The target was a RidA family protein from Clostridia, and the sequence used may represent only one domain of it.

Target sequence: MEIQRFDKRPGCSRVVIHNHVAYFTGHVAAGKQPTLREQGEAVLKRYDELFERFGLKKENILYSNAYVQDISKYKEEFEPIFNEWCGTENAPAGVTVQALCADPDYLLELALIVATD

The site lay across the target's N-terminal strands and loops and the end of a neighbouring helix. The binder was a nanobody (VHH) of 123 residues, numbered here sequentially and not by an antibody scheme.

Starting nanobody sequence: QVQLVESGGGLVQAGGSLRLSCAASESISSINVMGWFRQAPGPEREFVATIDLKDGDTYYRNSVKGRFTISRDNAKNTVYLQMNNMKPEDTAVYYCAASRGKVSFSPKPYDYWGQGTQVTVSS

A model of the two together, with the target as the first chain:
């Protein structure tokens, strides 16, 4: 099947779709809110907009890559809102690790892989 | 105000071909995306094909890939949908749509719509 790229910039596409799978670039909270919970909420709202735009469903999330600046805050501040957002019946595979993002004010970067149908 | 006018609909036998045209009534320099949606009996318009007018990239519903081709003629402000190897499930009213935004598979972000043209595929 053809590889489709959306919102292309030099060296990056926001979304690549191939063989019924959408690969999202990592998303951060542009507003740089002060807490991981607030940045997490902003990132998930951004994904709600993208899911509507591409006709995607949260139950079809295959994999999540979460990069968290301070992993000690993950279980209190992000895990609960992520689990509620995607639902527990069809929870994705994934990984959560501590990492510094390109800008240290970003407390979270989230990349999702989603089935398109 | 941009107006979109579809033409080329009609009746075709299964396995046959049909070409739809969508002409914009005026300059479309602010329009970034044009494409086609269709509506069979039922409430929802489904995505068929779109073209990004800035870079020429094309996007298709999976069920029509390899059978349908979207193209454009910038000189005429016109977008075409070539439909080959048509099937009864392609029967629908086909709507041309245009947007000032980004490519979307959802009808909601599209600002301008034609009145639709009926396509009927007989078995």
């Amino acid at each position: 099947m053809e590889i489709q790229r959306f919102d292309k910039r030099p060296g990056c596409s926001r979304v690549v779709i191939h063989n019924h799978v959408a690969y999202f670039t990592g998303h951060v909270a542009a507003g740089k809110q002060p807490t991981l919970r607030e940045q997490g909420e902003a990132v998930l709202k951004r994904y709600d907009e993208l899911f509507e735009r591409f006709g995607l469903k949260k139950e079809n999330i295959l994999y999540s890559n979460a990069y968290v600046q301070d992993i000690s805050k993950y279980k209190e501040e992000f895990e609960p809102i992520f689990n509620e957002w995607c639902g527990t019946e069809n929870a994705p595979a994934g990984v959560t690790v501590q990492a510094l993002c390109a800008d240290p004010d970003y407390l979270l970067e989230l990349a999702l892989i989603v089935a398109t149908d | 105000q941009v107006q979109l006018v579809e033409s080329g609909g009609g009746l075709v036998q299964a396995g046959g071909s049909l070409r739809l045209s969508c002409a914009a009534s005026e300059s479309i320099s602010s329009i970034n995306v044009m494409g086609w949606f269709r509506q069979a009996p039922g409430p929802e318009r489904e995505f068929v094909a779109t073209i990004d007018l800035k870079d020429g990239d094309t996007y298709y519903r999976n069920s029509v890939k390899g059978r349908f081709t979207i193209s454009r003629d910038n000189a005429k402000n016109t977008v075409y949908l070539q439909m080959n190897n048509m099937k009864p499930e392609d029967t629908a009213v086909y709507y041309c749509a245009a947007s000032r935004g980004k490519v979307s598979f959802s009808p909601k972000p599209y600002d301008y719509w034609g009145q639709g043209t009926q396509v009927t595929v007989s078995s």

On the target, Q4, R5, F6 and R14 lay in strands, D7, K8 and H20 in loops, and E52, R53 and F54 in the helix, so that two aromatic rings sat among polar and charged groups. The nanobody's CDR2 met the stretch from Q4 to K8, while CDR3 reached F6, D7 and the helix. All structures and effects on binding described here came from computation, and none from experiment.

## Design 1: Y59H

The CDR2 edit Y59H gave a poorer predicted binder than the starting design. Y59 had rested against target Q4 and F6 and hydrogen-bonded to the backbone of R5. The variant could not be placed reliably, leaving its contacts unknown, but the smaller, more polar histidine may have covered this strand less well.

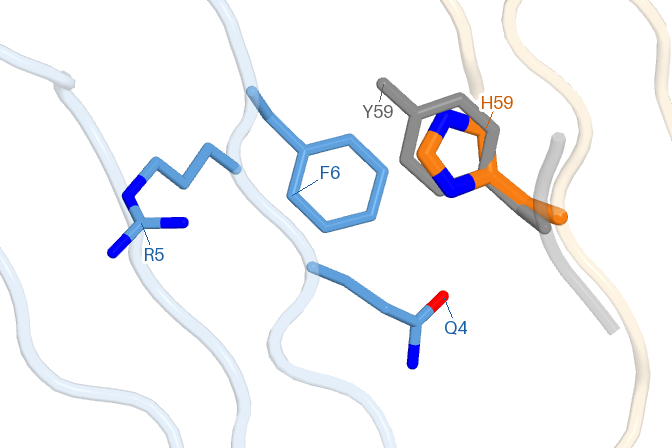
Y59H beside target Q4, R5 and F6, with the old side chain in gray, the new one in orange and target residues in blue. These views use one predicted model apiece and draw its polar contacts as dashes; some don't hold up in repeat predictions, and the text doesn't count them.

## Design 2: V103D and K108R

With V103D and K108R in CDR3, the modelled interaction got weaker. V103 had lain against target F6, with a backbone hydrogen bond to R53, and K108 had formed a salt bridge with target E52. No dependable pose emerged. A carboxylate beside an aromatic ring was a plausible liability, although the two edits could not be separated.

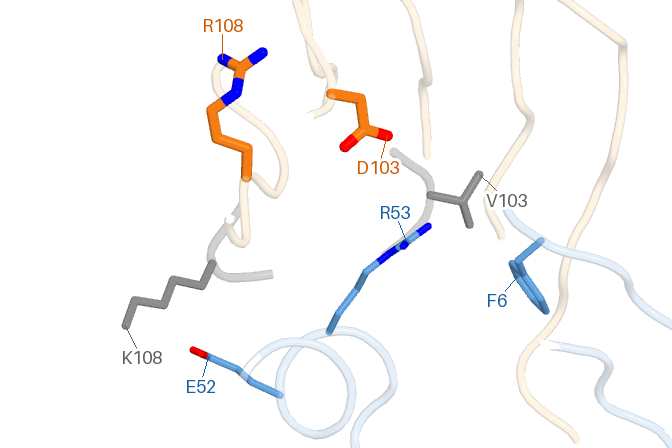
V103D and K108R, overlaid on the earlier pose, with target F6, E52 and R53.

## Design 3: S104F

S104F, in CDR3, was predicted to be harmful. The serine had hydrogen-bonded to the backbone of target R53. Phenylalanine lacks the hydroxyl and may have been too bulky so near the helix, though its position remained uncertain.

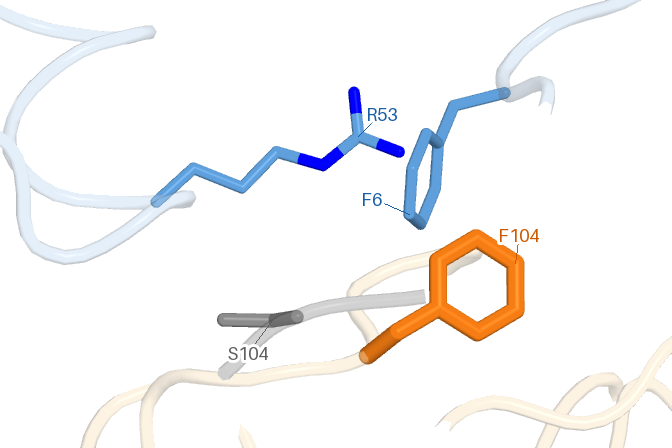
S104F, superimposed on the earlier pose, with target F6 and R53.

## Design 4: K102E

After the CDR3 charge reversal K102E, the modelled interface deteriorated. K102 had contacted target D7 and R53, forming a salt bridge with D7 while lying near the positive charges of R14 and R53. The new contacts were unresolved, but glutamate may have relieved repulsion from the arginines only to meet it at D7.

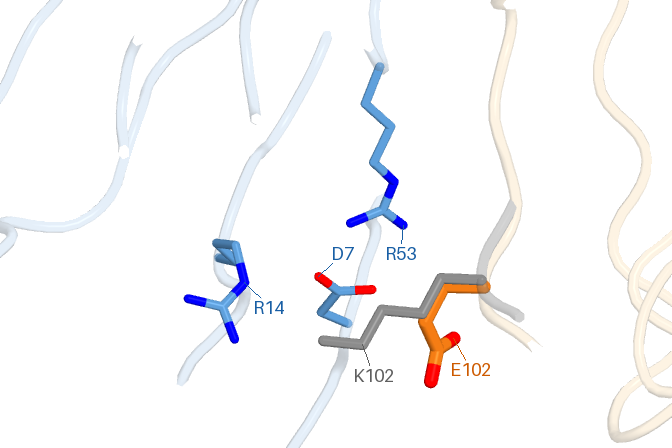
K102E among target D7, R14 and R53.

## Design 5: S106V

S106V made the nanobody a poorer predicted binder. This CDR3 serine had only grazed target E52 and R53, and the variant had no trustworthy pose, so the contacts did not explain the result.

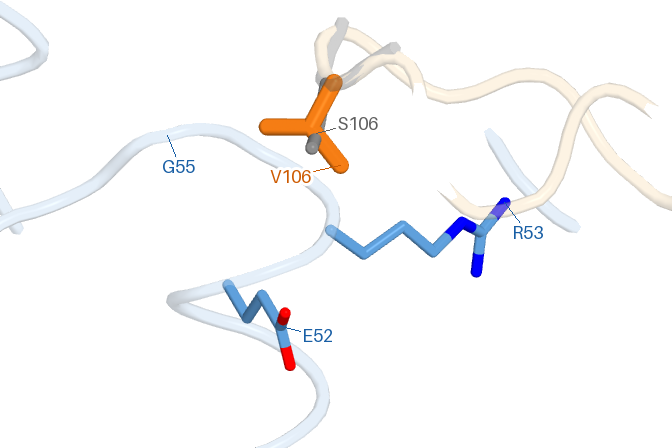
S106V near target E52, R53 and G55.

## Design 6: V103D and S104V

Combining V103D with S104V weakened the modelled interaction. The pair removed both a hydrophobic side chain from beside target F6 and the hydroxyl that had bonded to the R53 backbone. The resulting geometry was uncertain. Both designs containing D103 had fared poorly, which suggested, without isolating it, that charge was unwelcome there.

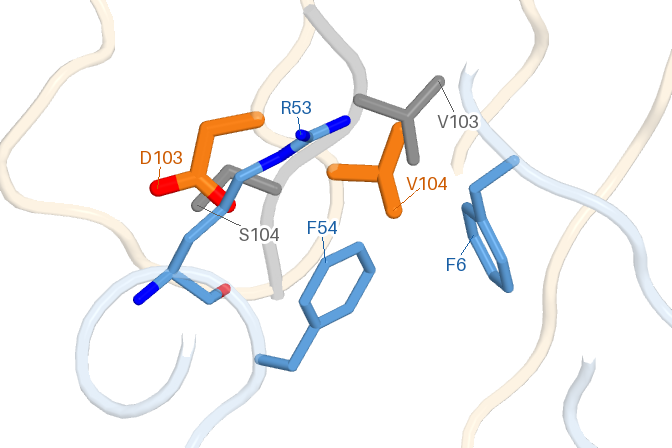
V103D and S104V, laid over the earlier pose, with target F6, R53 and F54.

## Design 7: Y59M

The edit Y59M was predicted to be harmful. Methionine is hydrophobic, but it offers neither the flat ring that had met target Q4 and F6 nor a hydroxyl for the R5 backbone. Either loss could have mattered, and no reliable placement was available to distinguish them.

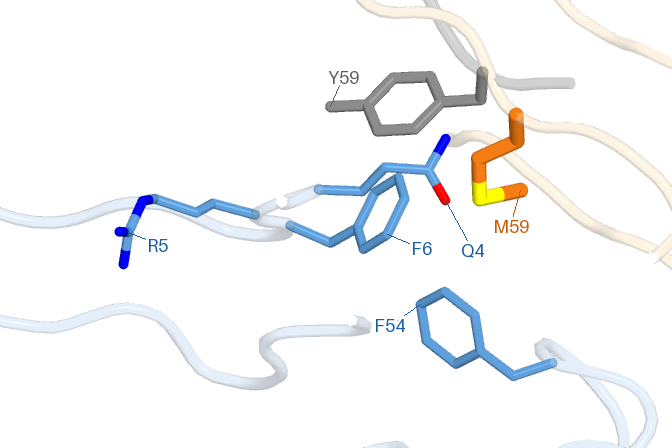
Y59M with target Q4, R5, F6 and F54.

## Design 8: D57E

With D57E in CDR2, the modelled interface deteriorated. D57, like nearby D55, had formed a salt bridge with target K8. Glutamate kept the charge but added a methylene, so side-chain reach may have mattered, although the new arrangement could not be established.

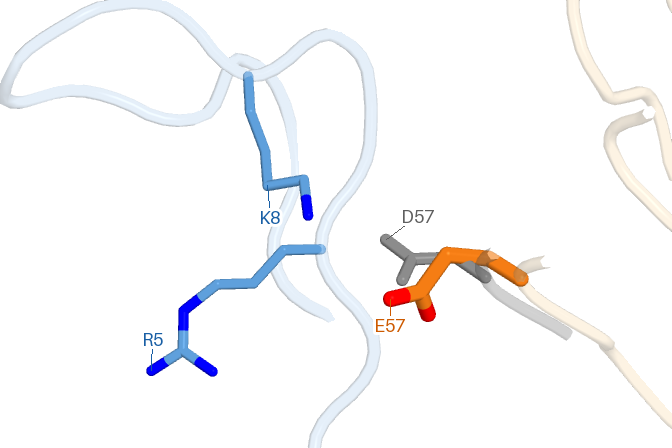
D57E beside target R5 and K8.

## Design 9: K102Y and S104G

K102Y and S104G together produced a poorer predicted binder. They removed the charge that had paired with target D7 and the side chain that had bonded to the R53 backbone. The variant's pose was unsettled, and the cost could not be assigned to either edit.

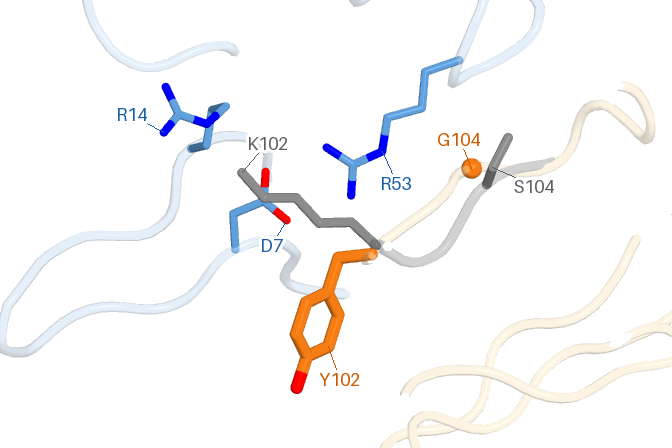
K102Y and S104G, overlaid on the earlier pose, with target D7, R14 and R53.

## Design 10: V103I and S104R

When V103I was paired with S104R, the modelled interaction got weaker, and the starting design remained the running best. Isoleucine enlarged the side chain facing target F6, while arginine brought bulk and positive charge to a position beside target R53. Crowding or repulsion was possible, but there was no credible pose in which to check.

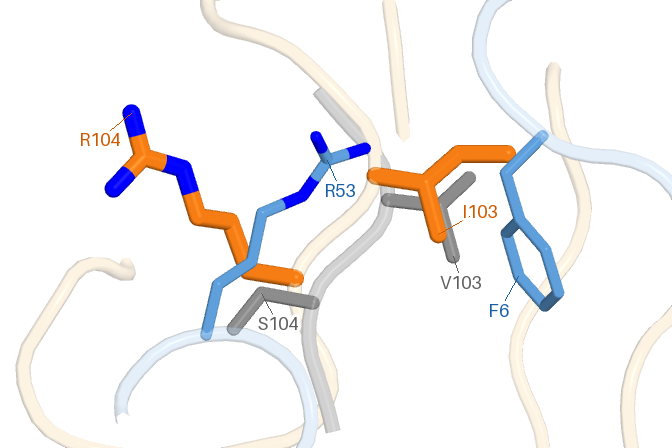
V103I and S104R, superimposed on the earlier pose, with target F6 and R53.

## Design 11: P109A

The CDR3 edit P109A was predicted to be helpful, and this design became the running best. Neither proline nor alanine touched the target consistently, yet binder S106 now settled against target E52. The effect was probably indirect: removing proline's backbone constraint may have let the loop fit the helix more closely. A109 was carried forward.

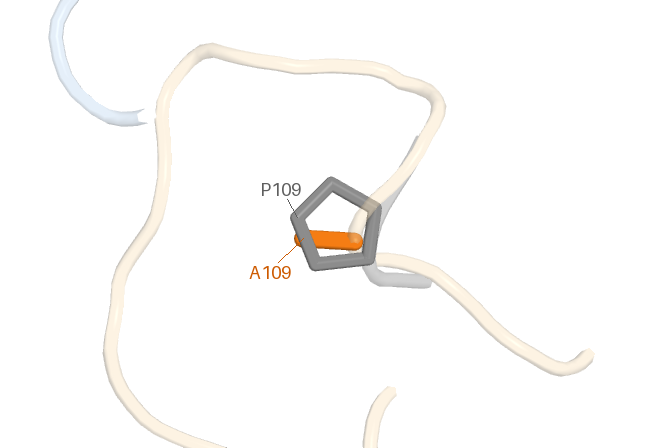
P109A, with no target residue near enough to be drawn.

## Design 12: Y59I and K108H

Y59I and K108H gave a far poorer predicted binder than the new running best. Isoleucine could not reproduce the tyrosine's ring against target Q4 and F6 or its hydroxyl bond to R5. Histidine, mostly uncharged at neutral pH, was an unlikely substitute in the salt bridge with target E52. Both loops may therefore have suffered, though the new contacts were undetermined.

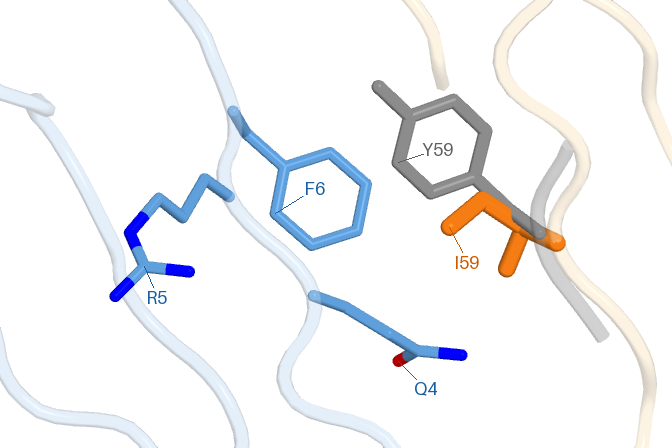
Y59I next to target Q4, R5 and F6.

## Design 13: D57H and V103M

Following D57H and V103M, the modelled interface deteriorated sharply. The first edit removed an acidic partner of target K8, and the second put a longer, flexible chain where valine had fitted against target F6. The variant could not be positioned with confidence, and either edit might have been responsible.

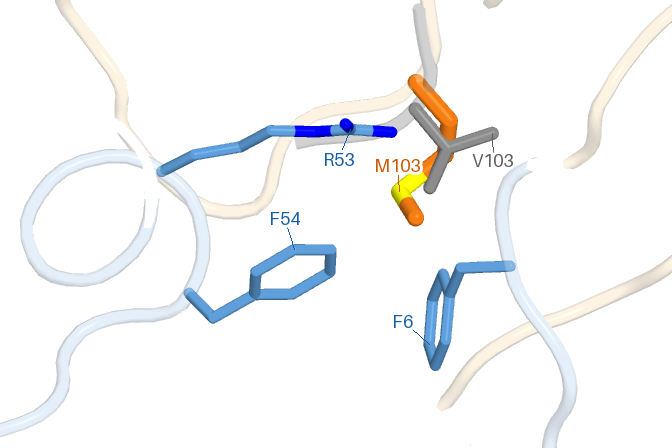
V103M, laid over the earlier pose, with target F6, R53 and F54.

## Design 14: S104Y and K108R

S104Y with K108R made the modelled interaction much weaker. Arginine preserved the charge that had paired with target E52, whereas tyrosine replaced the small serine at the R53 backbone with a large ring. No clear pose resulted. Crowding at position 104 would agree with the S104F result, but a cost from K108R could not be excluded.

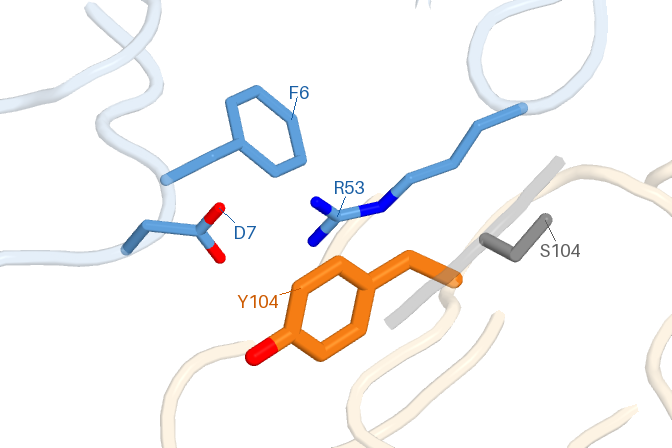
S104Y, overlaid on the earlier pose, with target F6, D7 and R53.

## Design 15: S104E and S106A

The pair S104E and S106A was predicted to be very harmful. In the running best, S104 bonded to the target R53 backbone, while S106 lay against E52, hydrogen-bonded to it and shared a main-chain hydrogen bond with R53. Alanine removed a hydroxyl, and glutamate added length and charge. Either may have disturbed the fit to the helix, although the variant's geometry was unresolved.

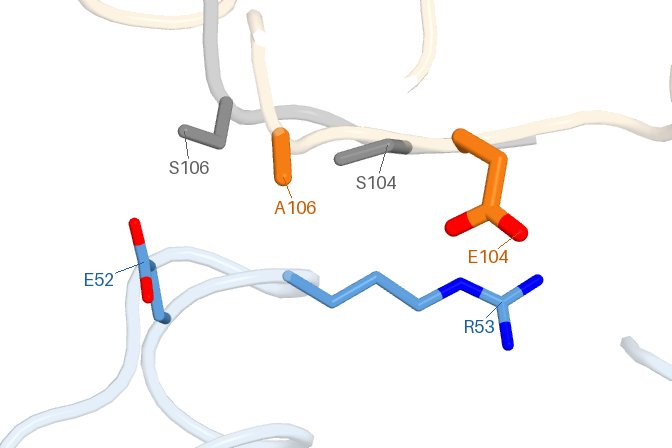
S106A and S104E beside target E52 and R53.

## Design 16: S104G and F105L

S104G and F105L gave a far better predicted binder, and both were carried forward in the running best. G104 lost the serine's hydrogen bond and only brushed target R53. L105, like the phenylalanine, nestled against target F6 and F54 and kept a main-chain hydrogen bond with R53. Elsewhere, binder S106 gained a hydrogen bond to the E52 backbone and K108 came to lie against E52, while Y59 lost its contact with target Q4 and framework N62 parted from target H20.

A flexible glycine and a smaller hydrophobic residue may together have seated CDR3 better on the helix. Neither could be credited alone, particularly as S104G had accompanied K102Y in a poorer design.

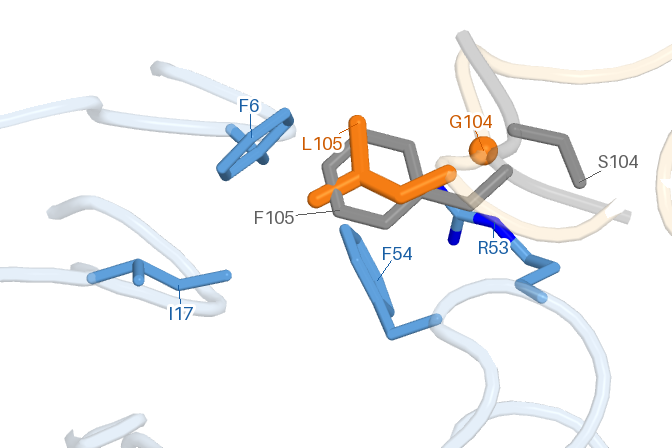
F105L and S104G with target F6, I17, R53 and F54.

## Design 17: V103Y

With V103Y, the modelled interaction got much weaker. Tyrosine retained the valine's contact with target F6 and its backbone hydrogen bond to R53. The binder even regained a D55 salt bridge with target K8, Y59 contact with Q4 and an N62 hydrogen bond to H20. These contacts did not explain the decline, although the larger ring may have strained the fit of CDR3.

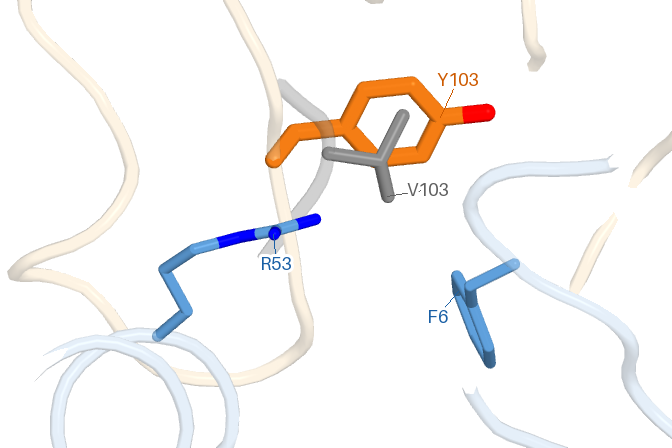
V103Y beside target F6 and R53.

## Design 18: Y59H and K102A

Y59H and K102A were jointly predicted to be harmful. H59 still met target F6 but lacked the hydrogen bond to the R5 backbone. A102 removed a positive charge near target R14, but gave up the lysine's close contact with R53 and only skimmed that residue and D7. The lost interactions apparently outweighed any relief of repulsion, in keeping with the earlier result for Y59H alone.

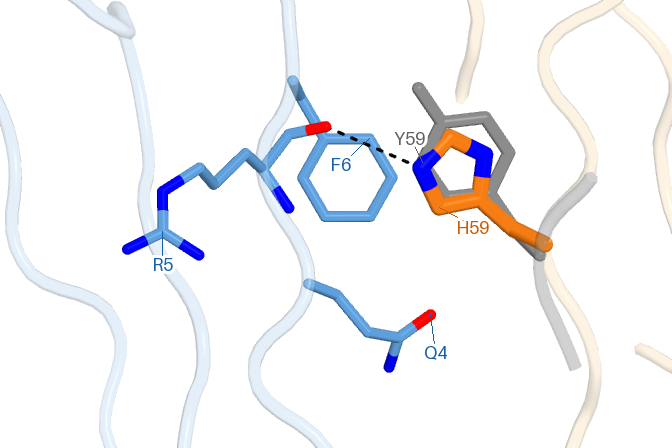
Y59H with target Q4, R5 and F6.

## What the predictions favored

The best design overall was design 16, which carried S104G, F105L and P109A. It was a far better predicted binder than the starting nanobody, although its interface was modelled with only moderate confidence.

Final nanobody sequence: QVQLVESGGGLVQAGGSLRLSCAASESISSINVMGWFRQAPGPEREFVATIDLKDGDTYYRNSVKGRFTISRDNAKNTVYLQMNNMKPEDTAVYYCAASRGKVGLSPKAYDYWGQGTQVTVSS

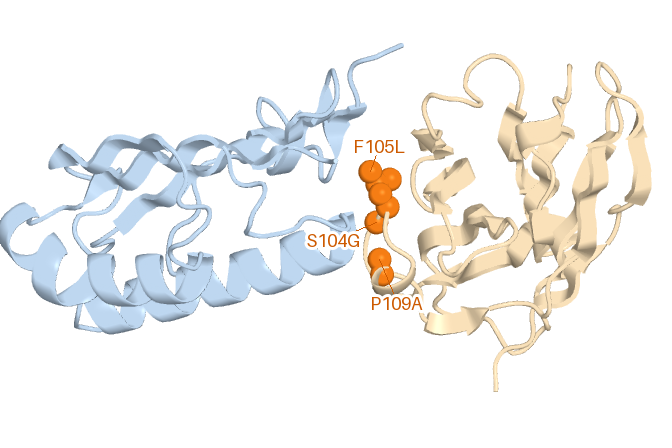
The whole final complex, with the target in pale blue, the binder in pale orange and side chains that differ from the start as orange spheres.

The predictions favored a CDR3 that covered the target's aromatic patch while running its main chain along the end of the helix. Compact hydrophobic residues suited the patch, with binder V103 against target F6 and L105 against F6 and F54. The backbones of binder residues 103, 105 and 106 bonded to target R53. Around them, the preferred arrangement was glycine at 104 together with leucine at 105, serine at 106 and lysine at 108 beside target E52, and alanine in place of proline at 109, which in the final model touched R53. Lysine remained preferred at 102, lying against R53 despite nearby positive charge. In CDR2, the predictions favored a short acid at 57 for target K8, and tyrosine at 59 to supply both a ring for F6 and a hydroxyl for the R5 backbone.

They argued against replacing Y59, lengthening D57, reversing the charge at 102, putting valine at 106 or placing aromatic bulk at 103 or 104. Charge at 103 or 104 also appeared unfavorable, though that evidence came only from paired edits.